Side-chain changes in a minibinder against MinC

A binder for this site on MinC had to cover a helical surface where exposed nonpolar side chains lie among many acidic ones. The chemical problem was to bury the former while leaving the carboxylates with either water or a suitable partner. The target was the probable septum site-determining protein MinC from sulfur-oxidizing symbionts, and the binder had 81 residues. All structures were computed, and every gain, loss or retention of binding was a prediction rather than a measurement.

Target sequence: MSPLPVDLKILDYRLPTVRIFSPDEDAVIDRLAMMIEQRPALFKGMDVAMNYAEDLPNEFDQQVIEEFLVAHGVNVVARTTGEGNVLAFTASAKSQKSVPDEVISKSLRSGQRIYSKGSVVILGSVSSGAEVLAEGSIHVYGELHGRALAGVQGDRNAAIFTQSMDAELVSVAGVYRTGDQLDEGSKGNACSVMLDGDSLSFQSITQ

Starting design: MSEEMREFYREQIRAYEEILRAAEEAYRRGELKVNDDGFVVIVVGGRPFYLRANGLPMSARDPEHAIRVLRRIIEHLKRRL

Computed backbone of the complex, before any changes:
Amino acid sequence: MSPLPVDLKILDYRLPTVRIFSPDEDAVIDRLAMMIEQRPALFKGMDVAMNYAEDLPNEFDQQVIEEFLVAHGVNVVARTTGEGNVLAFTASAKSQKSVPDEVISKSLRSGQRIYSKGSVVILGSVSSGAEVLAEGSIHVYGELHGRALAGVQGDRNAAIFTQSMDAELVSVAGVYRTGDQLDEGSKGNACSVMLDGDSLSFQSITQ
Amino acid sequence: MSEEMREFYREQIRAYEEILRAAEEAYRRGELKVNDDGFVVIVVGGRPFYLRANGLPMSARDPEHAIRVLRRIIEHLKRRL
Repeated sequence: MSPLPVDLKILDYRLPTVRIFSPDEDAVIDRLAMMIEQRPALFKGMDVAMNYAEDLPNEFDQQVIEEFLVAHGVNVVARTTGEGNVLAFTASAKSQKSVPDEVISKSLRSGQRIYSKGSVVILGSVSSGAEVLAEGSIHVYGELHGRALAGVQGDRNAAIFTQSMDAELVSVAGVYRTGDQLDEGSKGNACSVMLDGDSLSFQSITQ
Repeated sequence: MSEEMREFYREQIRAYEEILRAAEEAYRRGELKVNDDGFVVIVVGGRPFYLRANGLPMSARDPEHAIRVLRRIIEHLKRRL
């Protein structure tokens, strides 16, 4: 007999957990900072749960701890209390995507402009003279010959992705590069464009 | 601490100070709100714009709490330098 093609099971998954035992905010932050500074690459992009001791006082400000982790690139995805094995998804984890992403399943031709209040995925190319603006990120599954402006409302963590970089202009949060300022190593290659400090960073995607 | 890590902290401090300045100005104009999902927004012309740090929407109980969290984070980041 063939196995069923799908089932529904309750499984346990392991999630790194930051456990907070002390109400002393300064001591907690100092220890977290030391742990991160010893292995910063480990924590950047890490998804963690928080576990707060049940006896912490009401004035203990969990948001300060969690925002400090966010400042270091750590994602807080769940919040729990006590000795229990119960996880609850945080409001921020459940609500982080409040603006629908937009998928455009065709290429943009010269003279066309689109503006998205979210991120946008283009399943096609962006021709010279076409323009894509998004408040979020821009994903071009094709050649980018035109203009792409991500994070147009100031989202410095927005990014531009393309299978072939040959843009007239790329911009993230108002920091831009024109086509004649692109490195020759980037032209024609799959790459991502992100803001790194006050300048754009171009990375190969073929990694 | 490496110089790379010091520069990271300087960049984060600068970013959070800019966010705090925007939040304080919005607060004085009555435009800093916390929506039903617990996210901090600035309402401009009736339209909500998320207050974001490192690409993530910021959470708080109320606008005053949001400002306190921002101030505390800046203090903690500065202590690492």

In the starting model, the binder's first helix met target Glu37, Glu67, Ala71 and His72. Its second helix lay across target Ile29, Val64 and Phe68 and directed three arginines toward acidic residues. Each round altered the working design, the best one found up to that point.

Round 1 combined F8Y and L56I, and predicted binding was unchanged. In the first helix, Tyr8 kept the contact of Phe8 with target His72 and added a hydrogen bond to the Ala71 backbone. At loop position 56, isoleucine still touched target Val70 but no longer Gln96. Elsewhere, binder Asn54 gained a hydrogen bond to the target's Val70 backbone and binder Arg72 lost its salt bridge to Asp26. Gains and losses may have cancelled, and neither change was kept.

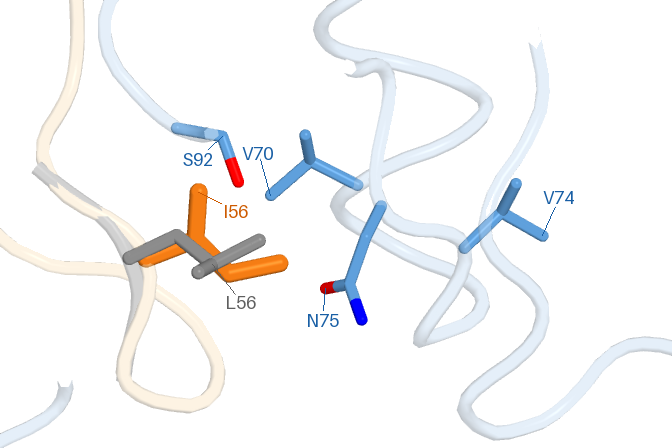
L56I near target Val70, Val74, Asn75 and Ser92, with the old side chain in gray, the new one in orange and target residues in blue. Throughout, dashed lines are the polar contacts of just the one model drawn; the text counts only contacts that most of the models share.

In round 2, Y9F with L56Y greatly reduced predicted binding. The variant could not be placed reliably on the target and was discarded. Binder Tyr9, in the first helix, had hydrogen-bonded to target Glu37 and His72, which phenylalanine cannot do without the hydroxyl. A tyrosine at 56 might also have crowded target Val70 and Gln96, so either change could have been responsible.

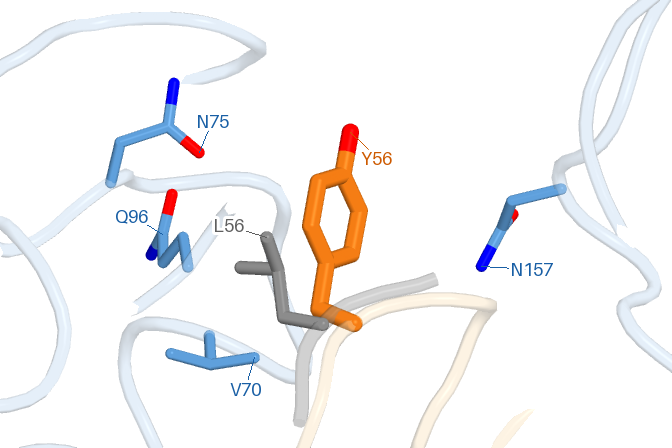
L56Y with target Val70, Asn75, Gln96 and Asn157.

Round 3 introduced R72L and R79H in the second helix, and predicted affinity decreased. Binder Arg72 had formed salt bridges with target Glu25 and Asp26, and Arg79 with Asp26 and Asp30. Leu72 retained only the contact with Val64, while His79 just grazed Asp30. The binder shifted, and its His76 lost touch with Glu25 and Asp26. Removing two positive charges from this acidic patch was the likely cause, and both arginines were retained.

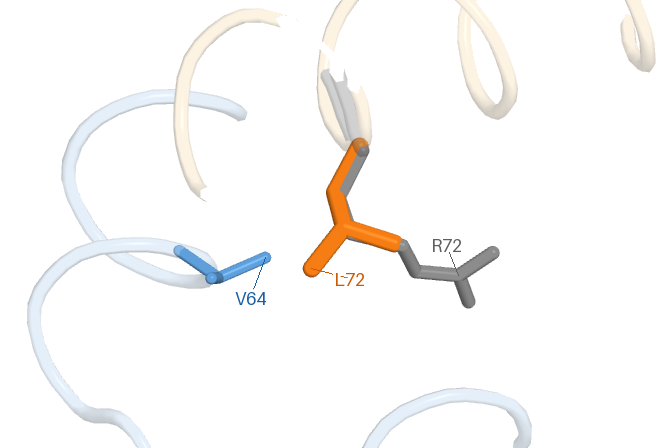
R72L beside target Val64.

V69I, the sole change in round 4, was predicted to impair binding. Binder Val69, in the second helix, had nestled against target Gln63, Val64 and Glu67, whereas isoleucine touched only Glu67. The binder moved, and its His76 lost the hydrogen bond to target Glu25. One extra methylene group apparently exceeded the available space, so valine stayed.

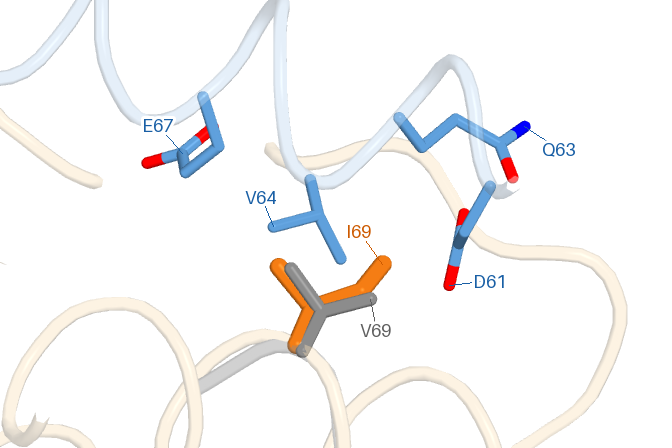
V69I among target Asp61, Gln63, Val64 and Glu67.

Round 5 paired the loop changes N54L and R61Y, and predicted affinity fell sharply. No dependable complex emerged, and the pair was dropped. Binder Asn54 had only brushed target Val70 and Ala71, and Arg61 had been at the margin of target Asp61, so the old contacts explained little. Leucine cannot hydrogen-bond through its side chain to the nearby backbone, and tyrosine removed a charge near an acid, but neither effect was isolated.

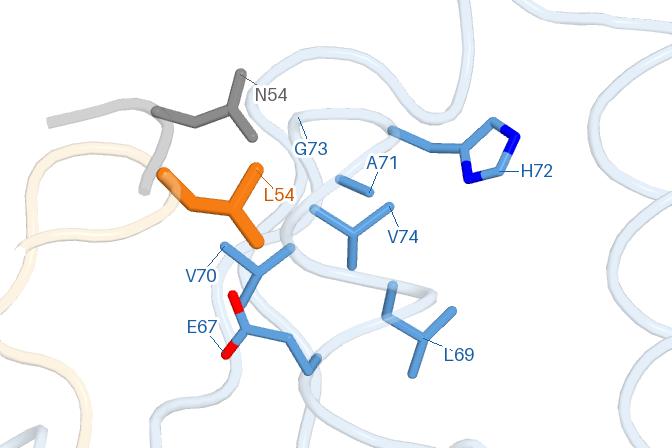
N54L next to target Glu67, Val70, Ala71 and neighboring residues.

With Y50V and L56Q in round 6, predicted binding improved. Gln56 kept the contact that leucine had made with target Val70 and exchanged Gln96 for Asn75, to which it hydrogen-bonded. In the third strand, Tyr50 had made no consistent target contact, and Val50 only skimmed Val103. Binder Glu18 also came against target Lys106. Glutamine plausibly suited the site by offering both a short nonpolar stem and an amide, although the credit could not be divided. Both changes entered the working design.

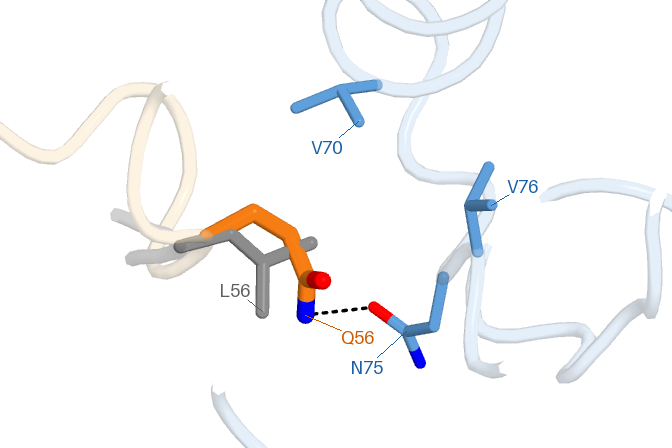
L56Q with target Val70, Asn75 and Val76.

Round 7 tested E11Y, which left predicted binding about the same. Glu11, in the binder's first helix, had no persistent partner, and tyrosine reached just to target Ser105. Binder Met58 gained a contact with target Glu67. The ring probably buried too little surface to matter, and it was not adopted.

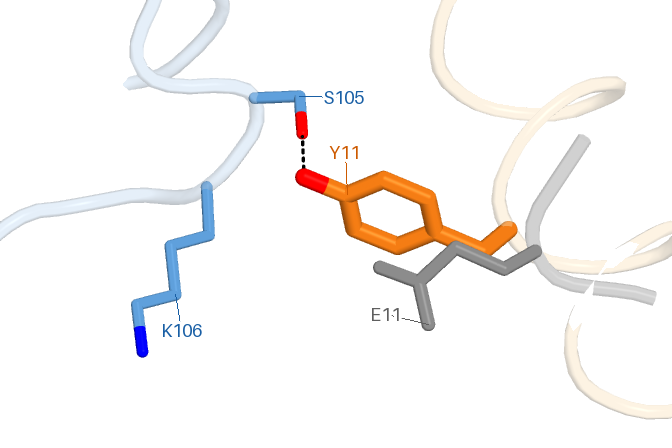
E11Y near target Ser105 and Lys106.

P57L and H65Y, in round 8, were predicted to impair binding severely. Leu57 reached target Ala91 from a loop position where proline had made no stable contact. In the second helix, Tyr65 reproduced the histidine's hydrogen bond to target Asp61 and its packing against Asp61 and Gln63. Binder Tyr16 stopped packing against target Glu67, but this hardly accounted for so large a decline. Proline may have been holding the loop in shape. Both changes were rejected.

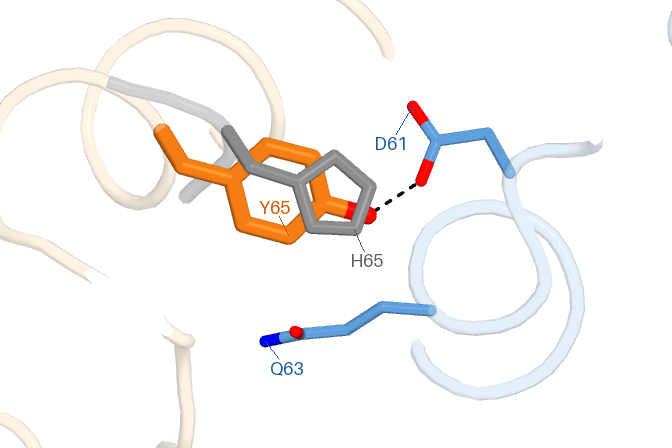
H65Y beside target Asp61 and Gln63.

Round 9 made E18R and I19V in the first helix, and predicted binding was greatly reduced. Binder Glu18 had rested against target Lys106 and Ile19 against Ser105, but the variant had no credible bound position. Arginine would have brought a positive charge near the lysine, making repulsion a possible cause, while valine shortened the neighboring side chain. Neither was carried forward.

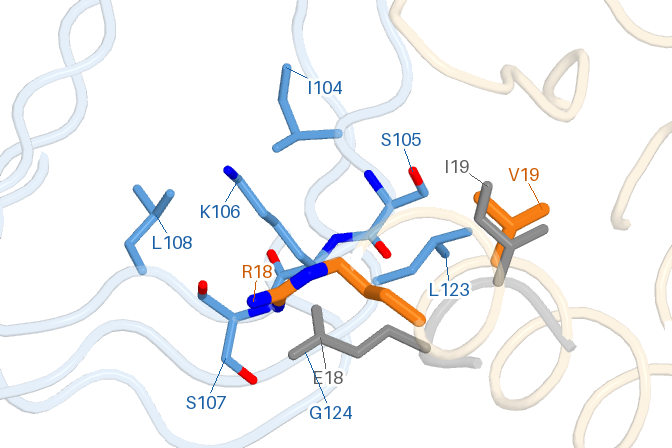
E18R and I19V near target Ser105, Lys106 and Ser107.

In round 10, F49M with Q56E caused a large decrease in predicted affinity. The bound arrangement became uncertain, and the working design stood. Binder Phe49, in the third strand, had covered target Asp101, Val121 and His139, a surface that flexible methionine might fill less well than a flat ring. Glutamate at 56 replaced the amide that bonded to target Asn75 with a charge beside nonpolar Val70. Either could have been costly.

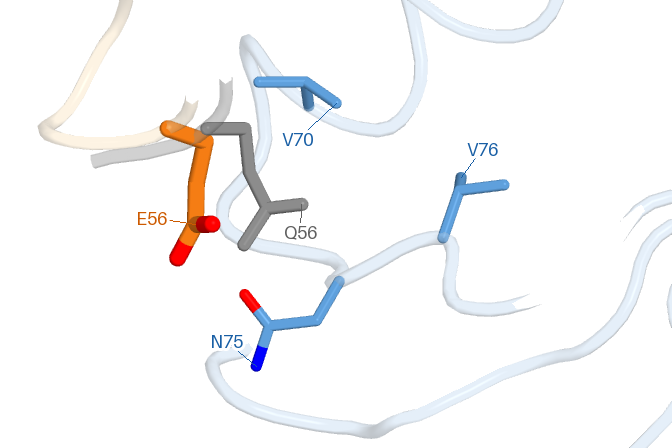
Q56E with target Val70, Asn75 and Val76.

Round 11 applied V69L alone, and predicted binding dropped steeply. The fit of valine against target Gln63, Val64 and Glu67 gave way to a model with no reliable placement, and leucine was rejected. Both larger side chains had now fared worse than valine, which suggested that size limited this position more than hydrophobicity did.

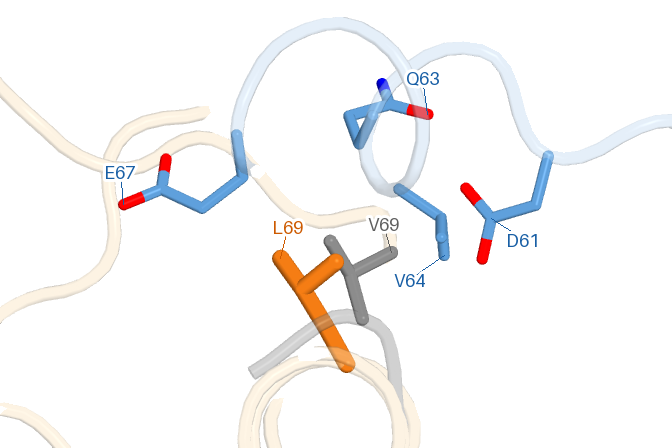
V69L among target Asp61, Gln63, Val64 and Glu67.

The changes in round 12 were V44A and R80H, and they strongly reduced predicted affinity. Binder Val44, in the second strand, had touched target Tyr141. Arg80, in the second helix, had lain against target Ala33 and formed a salt bridge with Glu37. Alanine offers less nonpolar surface, and histidine is shorter than arginine and mostly neutral, so both interactions may have suffered. The complex could not be modelled with confidence, and the pair was set aside.

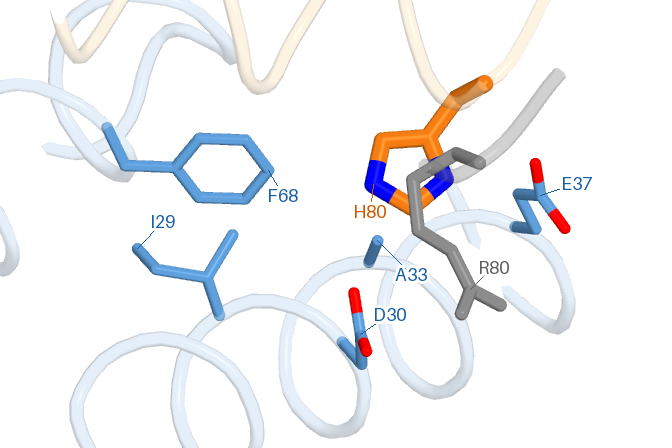
R80H near target Ile29, Asp30, Ala33 and Glu37.

Round 13 brought in M1P and A53T, and predicted affinity increased. Loop residue Ala53 had scarcely reached target Glu67 and Val70, whereas threonine packed against Glu67 and hydrogen-bonded to it. At the binder's N terminus, proline made firmer contact with target Glu37 than methionine had. The contact between binder Glu18 and target Lys106 disappeared. A small hydroxyl donor beside a carboxylate offered a reasonable explanation, though proline may have contributed. Both changes were kept.

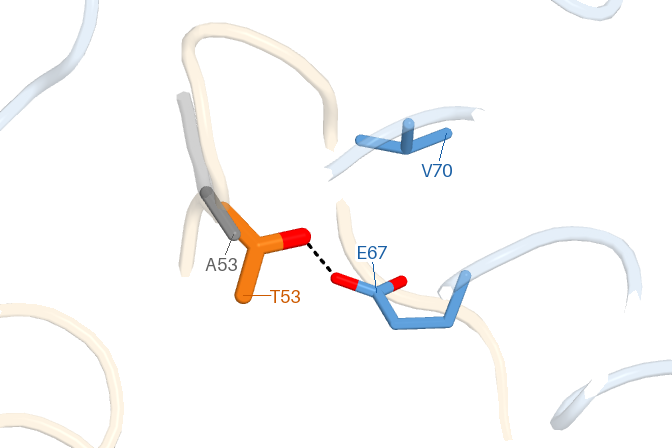
A53T with target Glu67 and Val70.

T53Y and N54I, in round 14, reduced predicted binding by a wide margin. Tyr53 lost the threonine's hydrogen bond to target Glu67 and only grazed Val103. Asn54 had by then been hydrogen-bonded to the target's Val70 backbone, but isoleucine found no lasting contact. As the binder shifted, its Gln56 traded the bond to target Asn75 for one to the Val76 backbone. This loop appeared to need compact polar residues, and the variant was discarded.

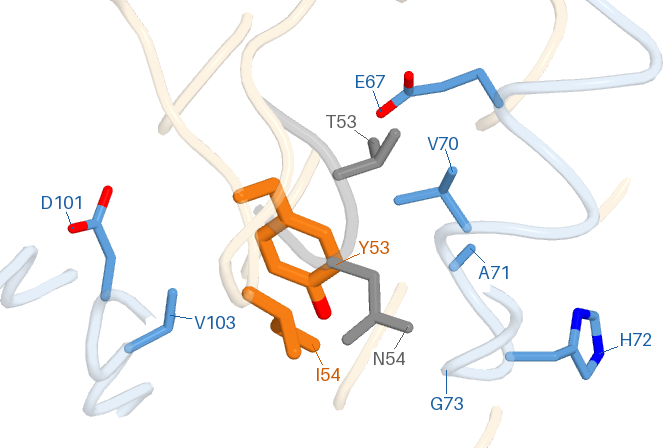
T53Y and N54I near target Glu67, Val70, Ala71 and Val103.

In round 15, H76L was predicted to improve binding. Binder His76, in the second helix, had hydrogen-bonded to target Glu25 and touched Asp26, Ile29 and Phe68. Leucine kept only the two nonpolar partners, Ile29 and Phe68. Binder Leu77 gained contact with target Ala71 and Gln56 packed against Asn75, while Asn54 no longer packed against Val70. A better hydrophobic match evidently outweighed the lost hydrogen bond, and Leu76 joined the working design.

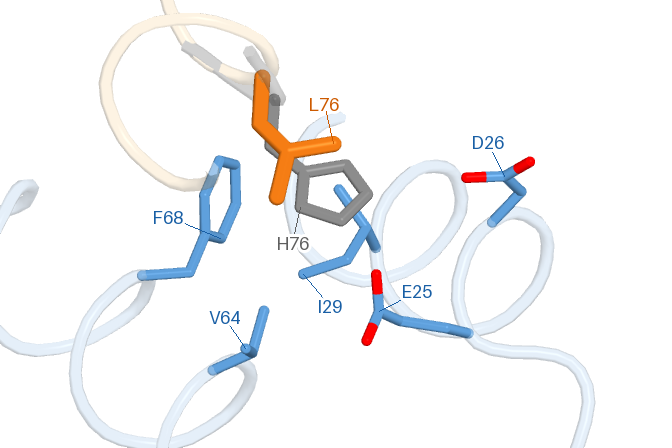
H76L with target Glu25, Asp26, Ile29, Val64 and Phe68.

Round 16 combined I19V and D37E, with essentially no change in predicted affinity. Neither isoleucine nor valine at 19 engaged the target consistently, and glutamate at binder loop position 37 lost the aspartate's faint contact with target Ala91. The binder shifted, separating its Phe49 from target Val121 and its Arg52 from Pro100, and the changes were not kept. The tolerance of Val19 pointed toward E18R as the problem in round 9, although the working design had since changed.

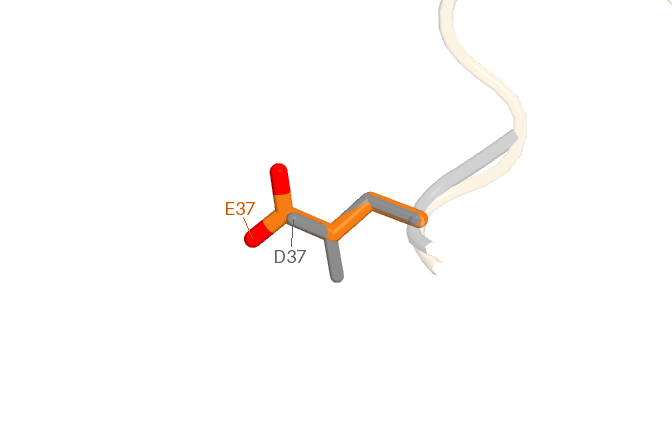
D37E, with no target residue close enough to be drawn.

The best design overall was the product of round 15, carrying M1P, Y50V, A53T, L56Q and H76L. Its predicted binding was far better than that of the start, and its interface was modelled with confidence.

Final design: PSEEMREFYREQIRAYEEILRAAEEAYRRGELKVNDDGFVVIVVGGRPFVLRTNGQPMSARDPEHAIRVLRRIIELLKRRL

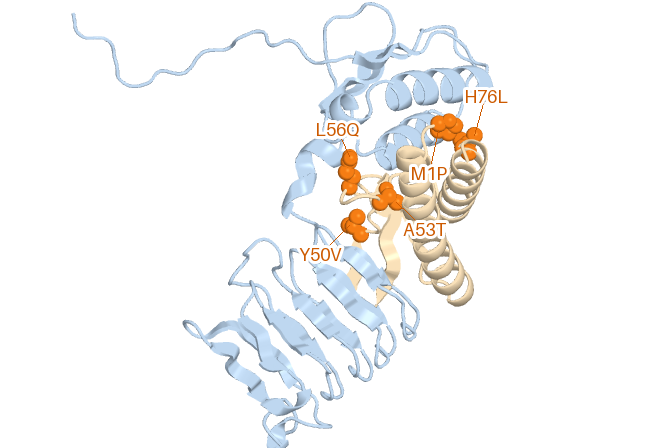
The final complex, with the target in pale blue, the binder in pale orange and side chains that differ from the start as orange spheres.

The predictions favored a second helix with a nonpolar center and charged flanks. Binder Leu76 and Ile73 covered target Phe68 and its neighbors, Val69 fitted a spot where larger side chains fared worse, and Arg72, Arg79 and Arg80 paired with target Glu25, Asp26, Asp30 and Glu37. In the loop, they favored neutral hydrogen-bonding residues: Thr53 for target Glu67, Asn54 for the backbone of Val70 and Ala71, and Gln56 for Asn75. Aromatic residues completed the modelled interface, with binder Tyr9 bonded to target Glu37 and His72, Tyr16 to Glu67, and Phe49 lying on Val103 and Val121.

The clearest change to avoid was enlarging Val69. Evidence from paired changes, which was less certain, also argued against removing the second helix's arginines, the Tyr9 hydroxyl or the Phe49 ring, and against placing a bulky ring at 53, an aliphatic residue at 54, or tyrosine or glutamate at 56. Overall, predicted binding was best when each side chain matched the size and polarity of the surface it faced.